Fitting a minibinder to a cupin surface

How can a binder cover a surface where oily side chains lie among charged groups and bare backbone? Burying hydrocarbon is generally favorable, but a polar group shut away from water needs a new partner. The target here, a cupin domain-containing protein from Chloroflexota, poses this problem across a patch of strands and loops.

Target sequence: MLRRLDPERELVTFDGSRIVEVLGRVATDNAAMSVARIVMPAGRGQPLRRNRFHEVLIVVEGSCEVALPTGTLVLRPNDVLELPALTLYAECGGANGCVAWAICTPAFSRDLVEFLA

Starting minibinder, 73 residues: MKPLPEEVIERFRRGAREYAERNGLDPEVSEELLSKLDELLQSQSPDAREILRAYARVVLKDPEAERLVREYE

Predicted starting complex, target first:
Amino acid sequence: MLRRLDPERELVTFDGSRIVEVLGRVATDNAAMSVARIVMPAGRGQPLRRNRFHEVLIVVEGSCEVALPTGTLVLRPNDVLELPALTLYAECGGANGCVAWAICTPAFSRDLVEFLA
Amino acid sequence: MKPLPEEVIERFRRGAREYAERNGLDPEVSEELLSKLDELLQSQSPDAREILRAYARVVLKDPEAERLVREYE
Repeated sequence: MLRRLDPERELVTFDGSRIVEVLGRVATDNAAMSVARIVMPAGRGQPLRRNRFHEVLIVVEGSCEVALPTGTLVLRPNDVLELPALTLYAECGGANGCVAWAICTPAFSRDLVEFLA
Repeated sequence: MKPLPEEVIERFRRGAREYAERNGLDPEVSEELLSKLDELLQSQSPDAREILRAYARVVLKDPEAERLVREYE
């Protein structure tokens, strides 16, 4: 089944990121996986977190910095990052912001995210 | 694990406030995050110390804060 971005489903997070879920718990009542497009403002991101889902982040435009205890990764267009469940990380958009897709298994839910400070 | 001394606690709190200001976090969100940080700072569990070390390195970008936490393990 074809899924398209629906601007009416756009959410703005506290860091200013704009998120549209195209597949998942809210958009399609699917708990097995979610797919969302994320637009991150330059130099803004979310605090240190740990998730109870596996996340795949795919950058399509700009860049994203993903800070891990082991070091900071800079993701560029066509980079694919896997973040296994319970990985401690923080993320922020690079100097020109970032457009990325996030795929989560099981599907994203706020209850599966633990912000740690 | 040993309790963190006040100097170390304040270093983390100062860093967290600077992070919140730099990133323009809403006051309500900032207060919630600081409350969680306070819980971690008071905890002597190994899980909390791992999180604090990650926070120092990842969020604060403060390797000295990370080192100081290790000294009280």

All structures and binding changes described here are computed from modelled interfaces, and none is measured. Each step makes replacements in the incumbent, the best binder design so far, and is judged against it.

1. Tyr19Trp with Ala54Val leaves the design a far stronger predicted binder. In binder helix 1, Tyr19 only grazes target Gln46 and Pro47, whereas tryptophan rests against both and against Gly45. In helix 3, valine closes on target Leu48, Pro69 and Leu88, which alanine hardly reaches. Binder Asn23 gains a hydrogen bond to the target Gly45 backbone, while binder Val58 leaves target Leu48. Both larger side chains plausibly fill empty space, though their contributions cannot be separated here. Both are carried forward.

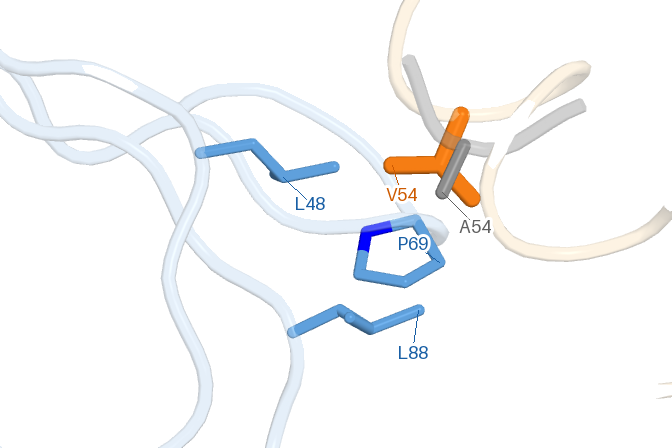
Ala54Val, with the old side chain in gray, the new one in orange, and target Leu48, Pro69 and Leu88 in blue. Here and below, any dashes link polar atoms that lie close in one sampled model; the text follows the consensus of the predictions, so the two can differ.

2. The Asn23Phe variant shows poorer predicted binding. Asn23, in binder helix 1, hydrogen-bonds through its own backbone to target Arg44 and also bonds to the backbone of target Gly45. Phenylalanine merely leans on Arg44, and binder Trp19 loses Gly45. A new bond from binder Arg57 to the target Leu68 backbone does not compensate, suggesting that the target loop needs a polar partner here.

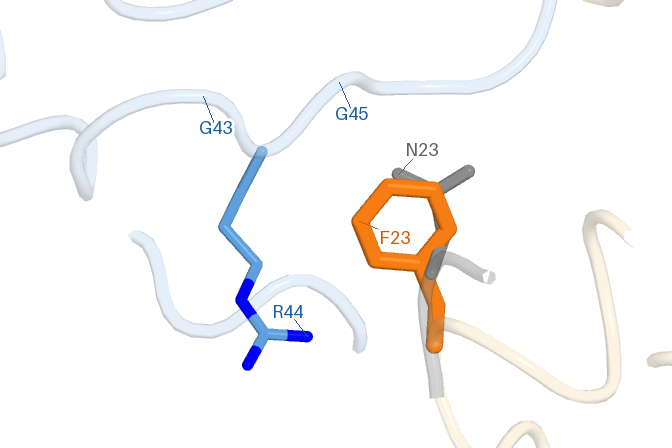
Asn23Phe beside target Gly43, Arg44 and Gly45.

3. Under Leu33Val and Glu50Ala, modelled binding is severely impaired. Leu33, in binder helix 2, touches target Pro47 and Ala117, while Glu50 in helix 3 has no lasting contact. The variant cannot be placed reliably on the target. Valine may be too short to bridge loop and strand, but either replacement could be responsible.

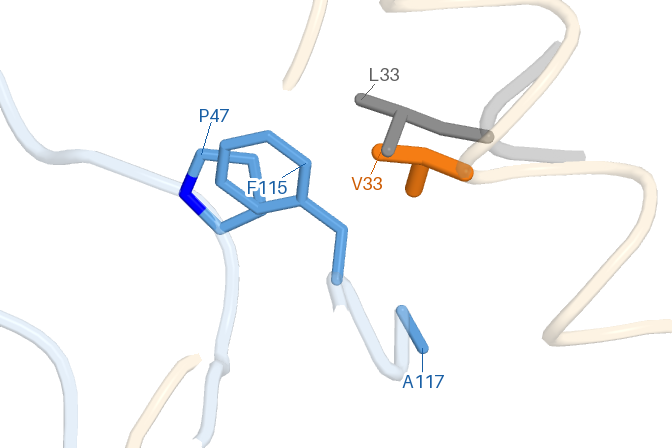
Leu33Val near target Pro47, Phe115 and Ala117.

4. Engineered into the incumbent, Trp19Gln is predicted to loosen binding. Glutamine keeps none of the ring's steady contacts with target Gly45, Gln46 and Pro47. Binder Asn23 also loses its bond to Gly45, and binder Val59 its contact with target Leu48. The broad indole seems to cover this loop as a slender polar chain cannot.

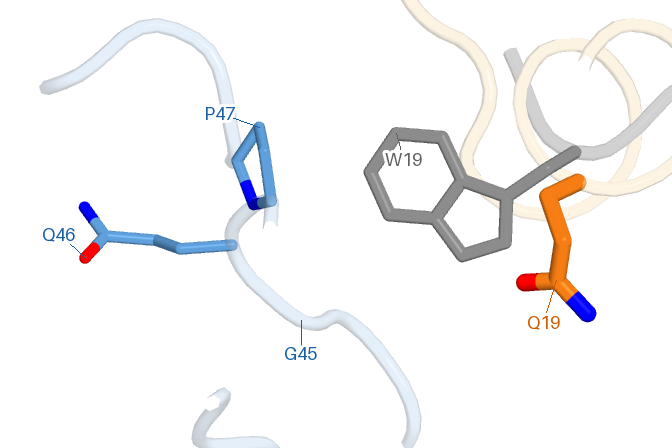
Trp19Gln alongside target Gly45, Gln46 and Pro47.

5. The Leu25Tyr variant is expected to bind far more strongly than the incumbent. From the binder loop after helix 1, leucine reaches only target Phe14. Tyrosine keeps that contact, extends to target Asp15 and Arg44, and hydrogen-bonds to the Gly45 backbone. A ring tipped with a hydroxyl appears well suited to this partly oily, partly polar spot. The variant becomes the incumbent.

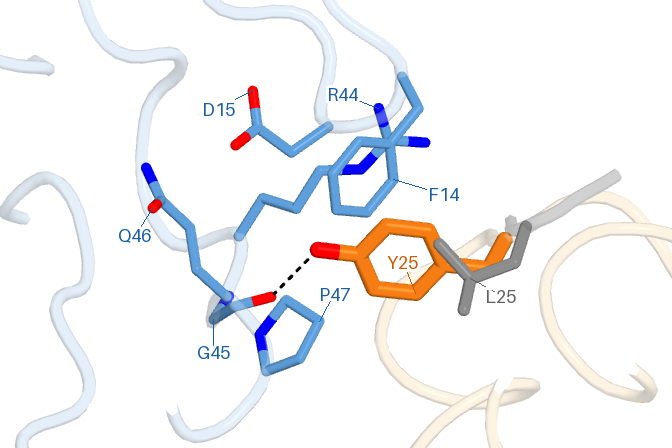
Leu25Tyr among target Phe14, Asp15, Arg44 and Gly45.

6. For Tyr25Ala, the computed binding outlook is negative. Alanine retains target Phe14 but gives up Asp15, Arg44 and the bond to Gly45, and binder Asn23 loses its bond to target Arg44. Binder Trp19 and Lys36 pick up target Phe14 and Phe115, respectively, without making good the loss. Tyrosine's value probably lies in its reach beyond Phe14.

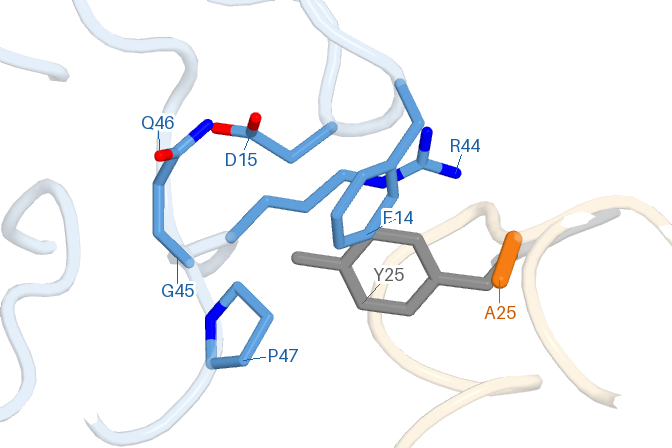
Tyr25Ala with target Phe14, Asp15, Arg44 and Gly45.

7. Tyr25Leu with Trp19Thr leaves a much weaker binder in the model. Threonine has no stable hold on target Gly45, Gln46 or Pro47, leucine retreats to target Phe14 alone, and binder Tyr55 slips off target Leu48. Removing both rings likely undoes much of the grip on the target's loops, in keeping with steps 4 and 5.

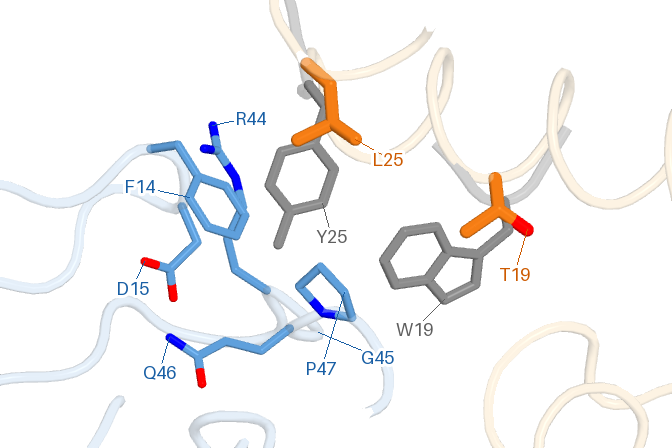
Tyr25Leu and Trp19Thr facing target Phe14, Asp15 and Arg44 through Pro47.

8. The variant with Tyr25Phe and Leu37His shows far poorer computed binding. Phenylalanine touches target Phe14 and Pro47 but forfeits Asp15, Arg44 and the Gly45 bond. Histidine, in binder helix 2, meets target Ala117 as leucine does. Gains elsewhere, including a bond from binder Lys36 to the target Phe115 backbone, fall short. The missing hydroxyl and the more polar histidine are both plausible causes.

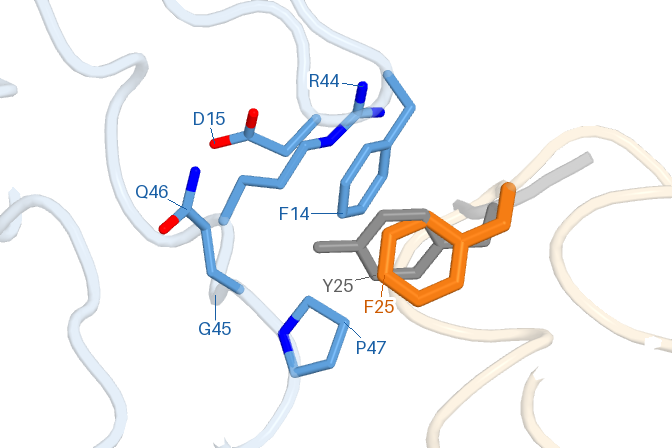
Tyr25Phe near target Phe14, Asp15, Arg44, Gly45 and Pro47.

9. With Glu39Arg and Val59Thr, predicted binding is improved. Neither glutamate nor arginine at position 39, in binder helix 2, steadily touches the target. In helix 3, threonine only brushes target Leu48, where valine sits snugly, while binder Lys36 gains target Leu116. These contacts do not clearly explain the improvement, and neither replacement can be credited alone. Both enter the incumbent.

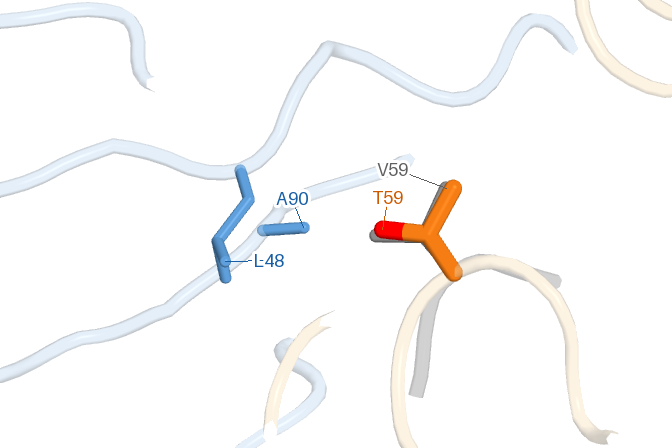
Val59Thr beside target Leu48 and Ala90.

10. Introduced together, Asn23Gln and Val54Ile loosen modelled binding. Glutamine preserves the hydrogen bonds to target Arg44 and Gly45, while isoleucine keeps target Leu48 and Pro69 but loses Leu88. The salt bridge from binder Asp47 to target Arg50 disappears, and binder Trp19 and Tyr25 lose target Gly45 and Arg44, respectively. An extra methylene at either position may nudge the binder out of place.

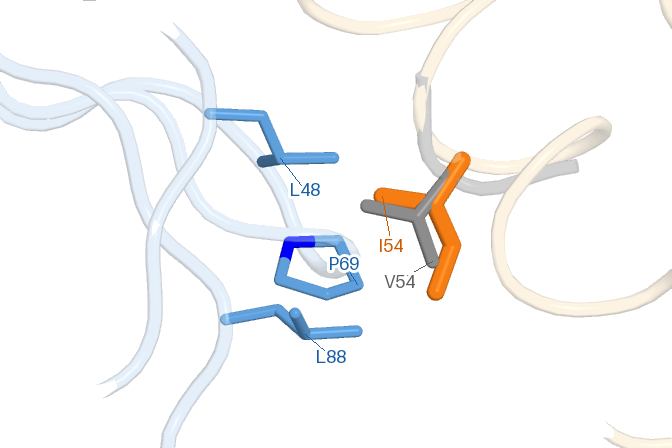
Val54Ile facing target Leu48, Pro69 and Leu88.

11. Combining Tyr25Phe with Lys36Leu is expected to give much weaker binding than the incumbent's. Leucine, in binder helix 2, keeps target Leu116 and adds Phe115. Phenylalanine holds target Phe14 and Asp15 but loses Arg44 and the Gly45 bond. The echo of step 8 points to the hydroxyl, although neither step isolates its removal.

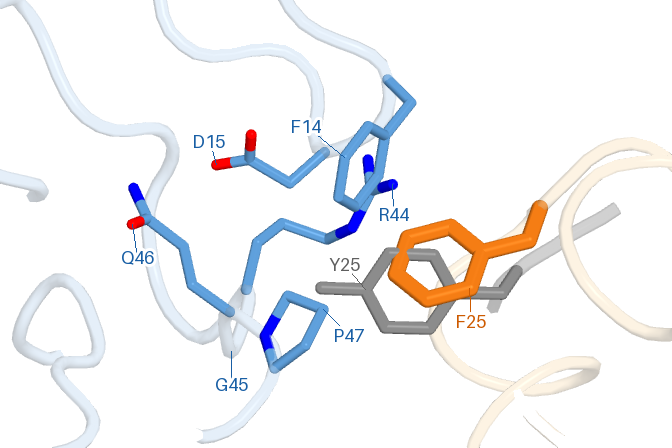
Tyr25Phe alongside target Phe14, Asp15, Arg44 and Gly45.

12. For Tyr25Trp with Tyr55Phe, the predicted binding outlook is strongly negative. Tryptophan lies against target Phe14 and Pro47, without tyrosine's contacts to Asp15 and Arg44 or its bond to Gly45. In binder helix 3, Phe55 still meets target Ala117. A larger ring at 25 seems no substitute for a well-placed hydroxyl, though the change at 55 may also cost something.

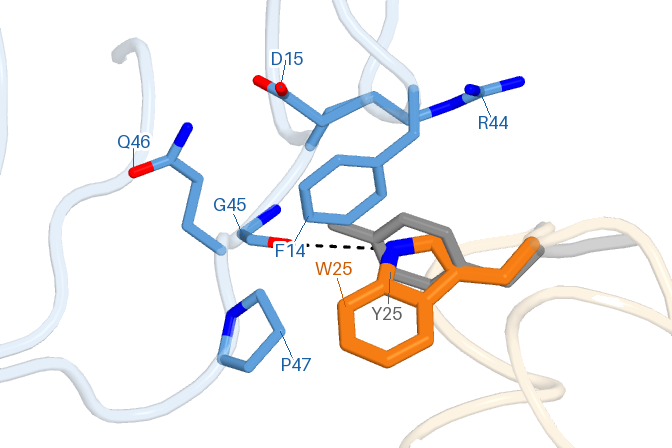
Tyr25Trp among target Phe14, Asp15, Arg44, Gly45 and Pro47.

13. Lys36Gln with Val58Glu leaves a far weaker predicted binder. In the incumbent, Lys36 rests on target Leu116, and Val58, in helix 3, on target Ala67. The variant has no trustworthy bound arrangement, so its contacts are unknown. A carboxylate beside a nonpolar strand residue could be costly, but glutamine may share the blame.

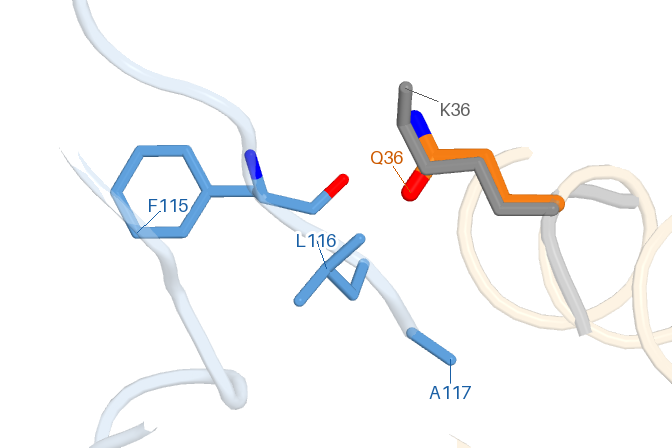
Lys36Gln, overlaid on the earlier design's pose, with target Phe115, Leu116 and Ala117.

14. The Tyr55Trp variant shows much poorer binding in the model. Tyrosine touches target Ala117, whereas tryptophan lies against target Leu48 and Leu116 instead. These hydrophobic contacts look reasonable and do not by themselves explain the drop. Perhaps the wider ring keeps binder helix 3 from seating well.

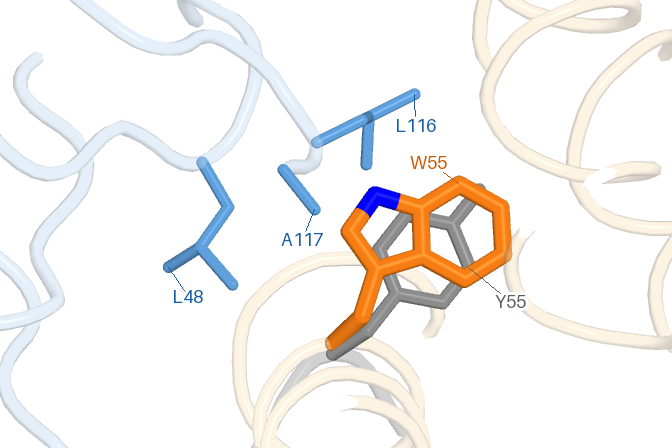
Tyr55Trp near target Leu48, Leu116 and Ala117.

15. Under Val54Asn and Tyr55Arg, computed binding is badly impaired. The incumbent's valine covers target Leu48, Pro69 and Leu88, and its tyrosine meets target Ala117. No dependable placement emerges for the variant. An amide and a charged group would probably pay heavily to shed water against these nonpolar residues.

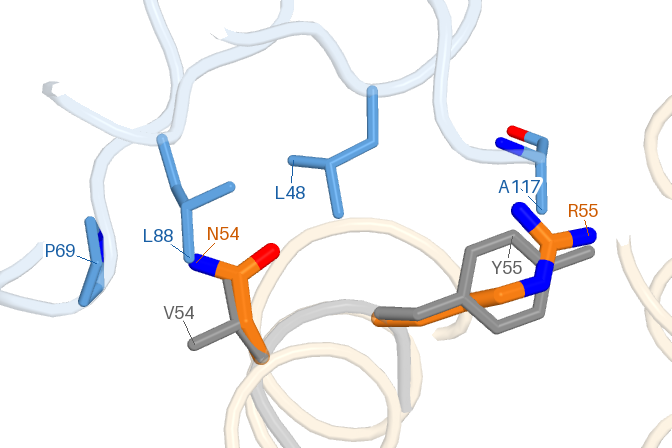
Val54Asn and Tyr55Arg, overlaid on the earlier design's pose, with target Leu48, Pro69, Leu88 and Ala117.

16. Built into the incumbent, Ile51Thr and Tyr55Phe greatly loosen predicted binding. In binder helix 3, threonine keeps target Leu116 but trades Leu88 for Ala117, bonding to its backbone. Phenylalanine shifts from target Ala117 to Leu116. Binder Trp19, Tyr25 and Leu33 each lose some contact, so the new bond may come at the expense of the wider fit. Neither replacement is tested alone.

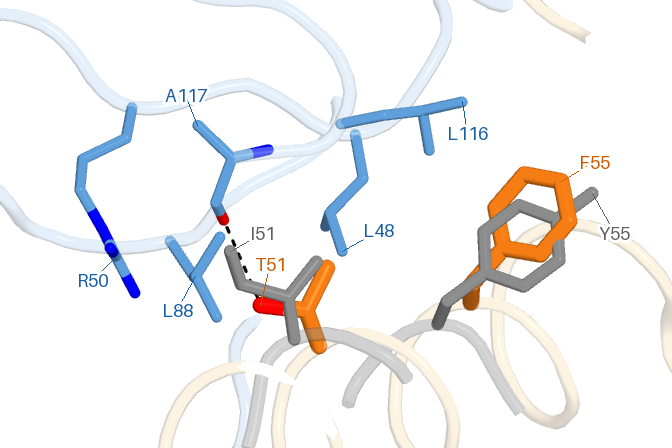
Ile51Thr and Tyr55Phe with target Leu48, Arg50, Leu88, Leu116 and Ala117.

The best design overall is the incumbent from step 9, carrying Tyr19Trp, Leu25Tyr, Glu39Arg, Ala54Val and Val59Thr. Its interface is modelled with confidence, and its predicted binding far exceeds that of the starting design.

Final sequence: MKPLPEEVIERFRRGAREWAERNGYDPEVSEELLSKLDRLLQSQSPDAREILRVYARVTLKDPEAERLVREYE

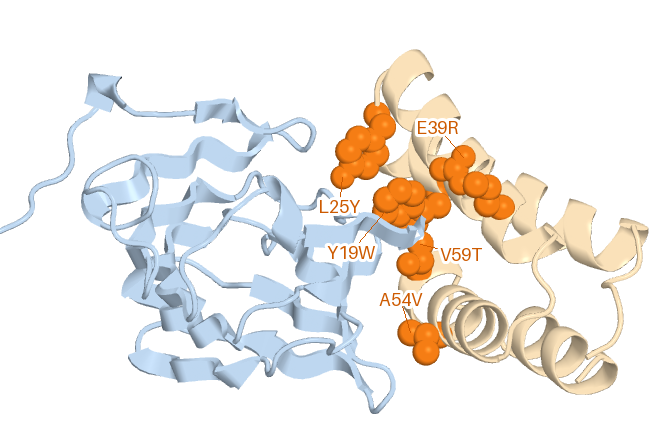
The final complex, with the target in pale blue, the binder in pale orange, and side chains that differ from the start as orange spheres.

At the target's loops, the predictions favor aromatic cover joined to hydrogen bonds with the backbone. That means tryptophan at binder position 19, over target Gly45 to Pro47, and asparagine at 23 and tyrosine at 25, both bonding to target Gly45. Single replacements support all three choices. Smaller residues at 19, and anything other than tyrosine tried at 25, fare worse.

Along the target's strands, the predictions favor closely fitted, largely nonpolar side chains. Binder Ile51, Val54 and Val58 together cover target Leu48, Ala67, Pro69, Leu88 and Leu116, while binder Leu33, Leu37 and Tyr55 gather around target Ala117. Binder Lys36 adds contact with target Leu116, and binder Asp47 pairs with target Arg50. Most evidence here comes from paired replacements and is less certain, but it argues against extra bulk at binder positions 54 and 55, and against polar or charged groups at 51, 54 and 58.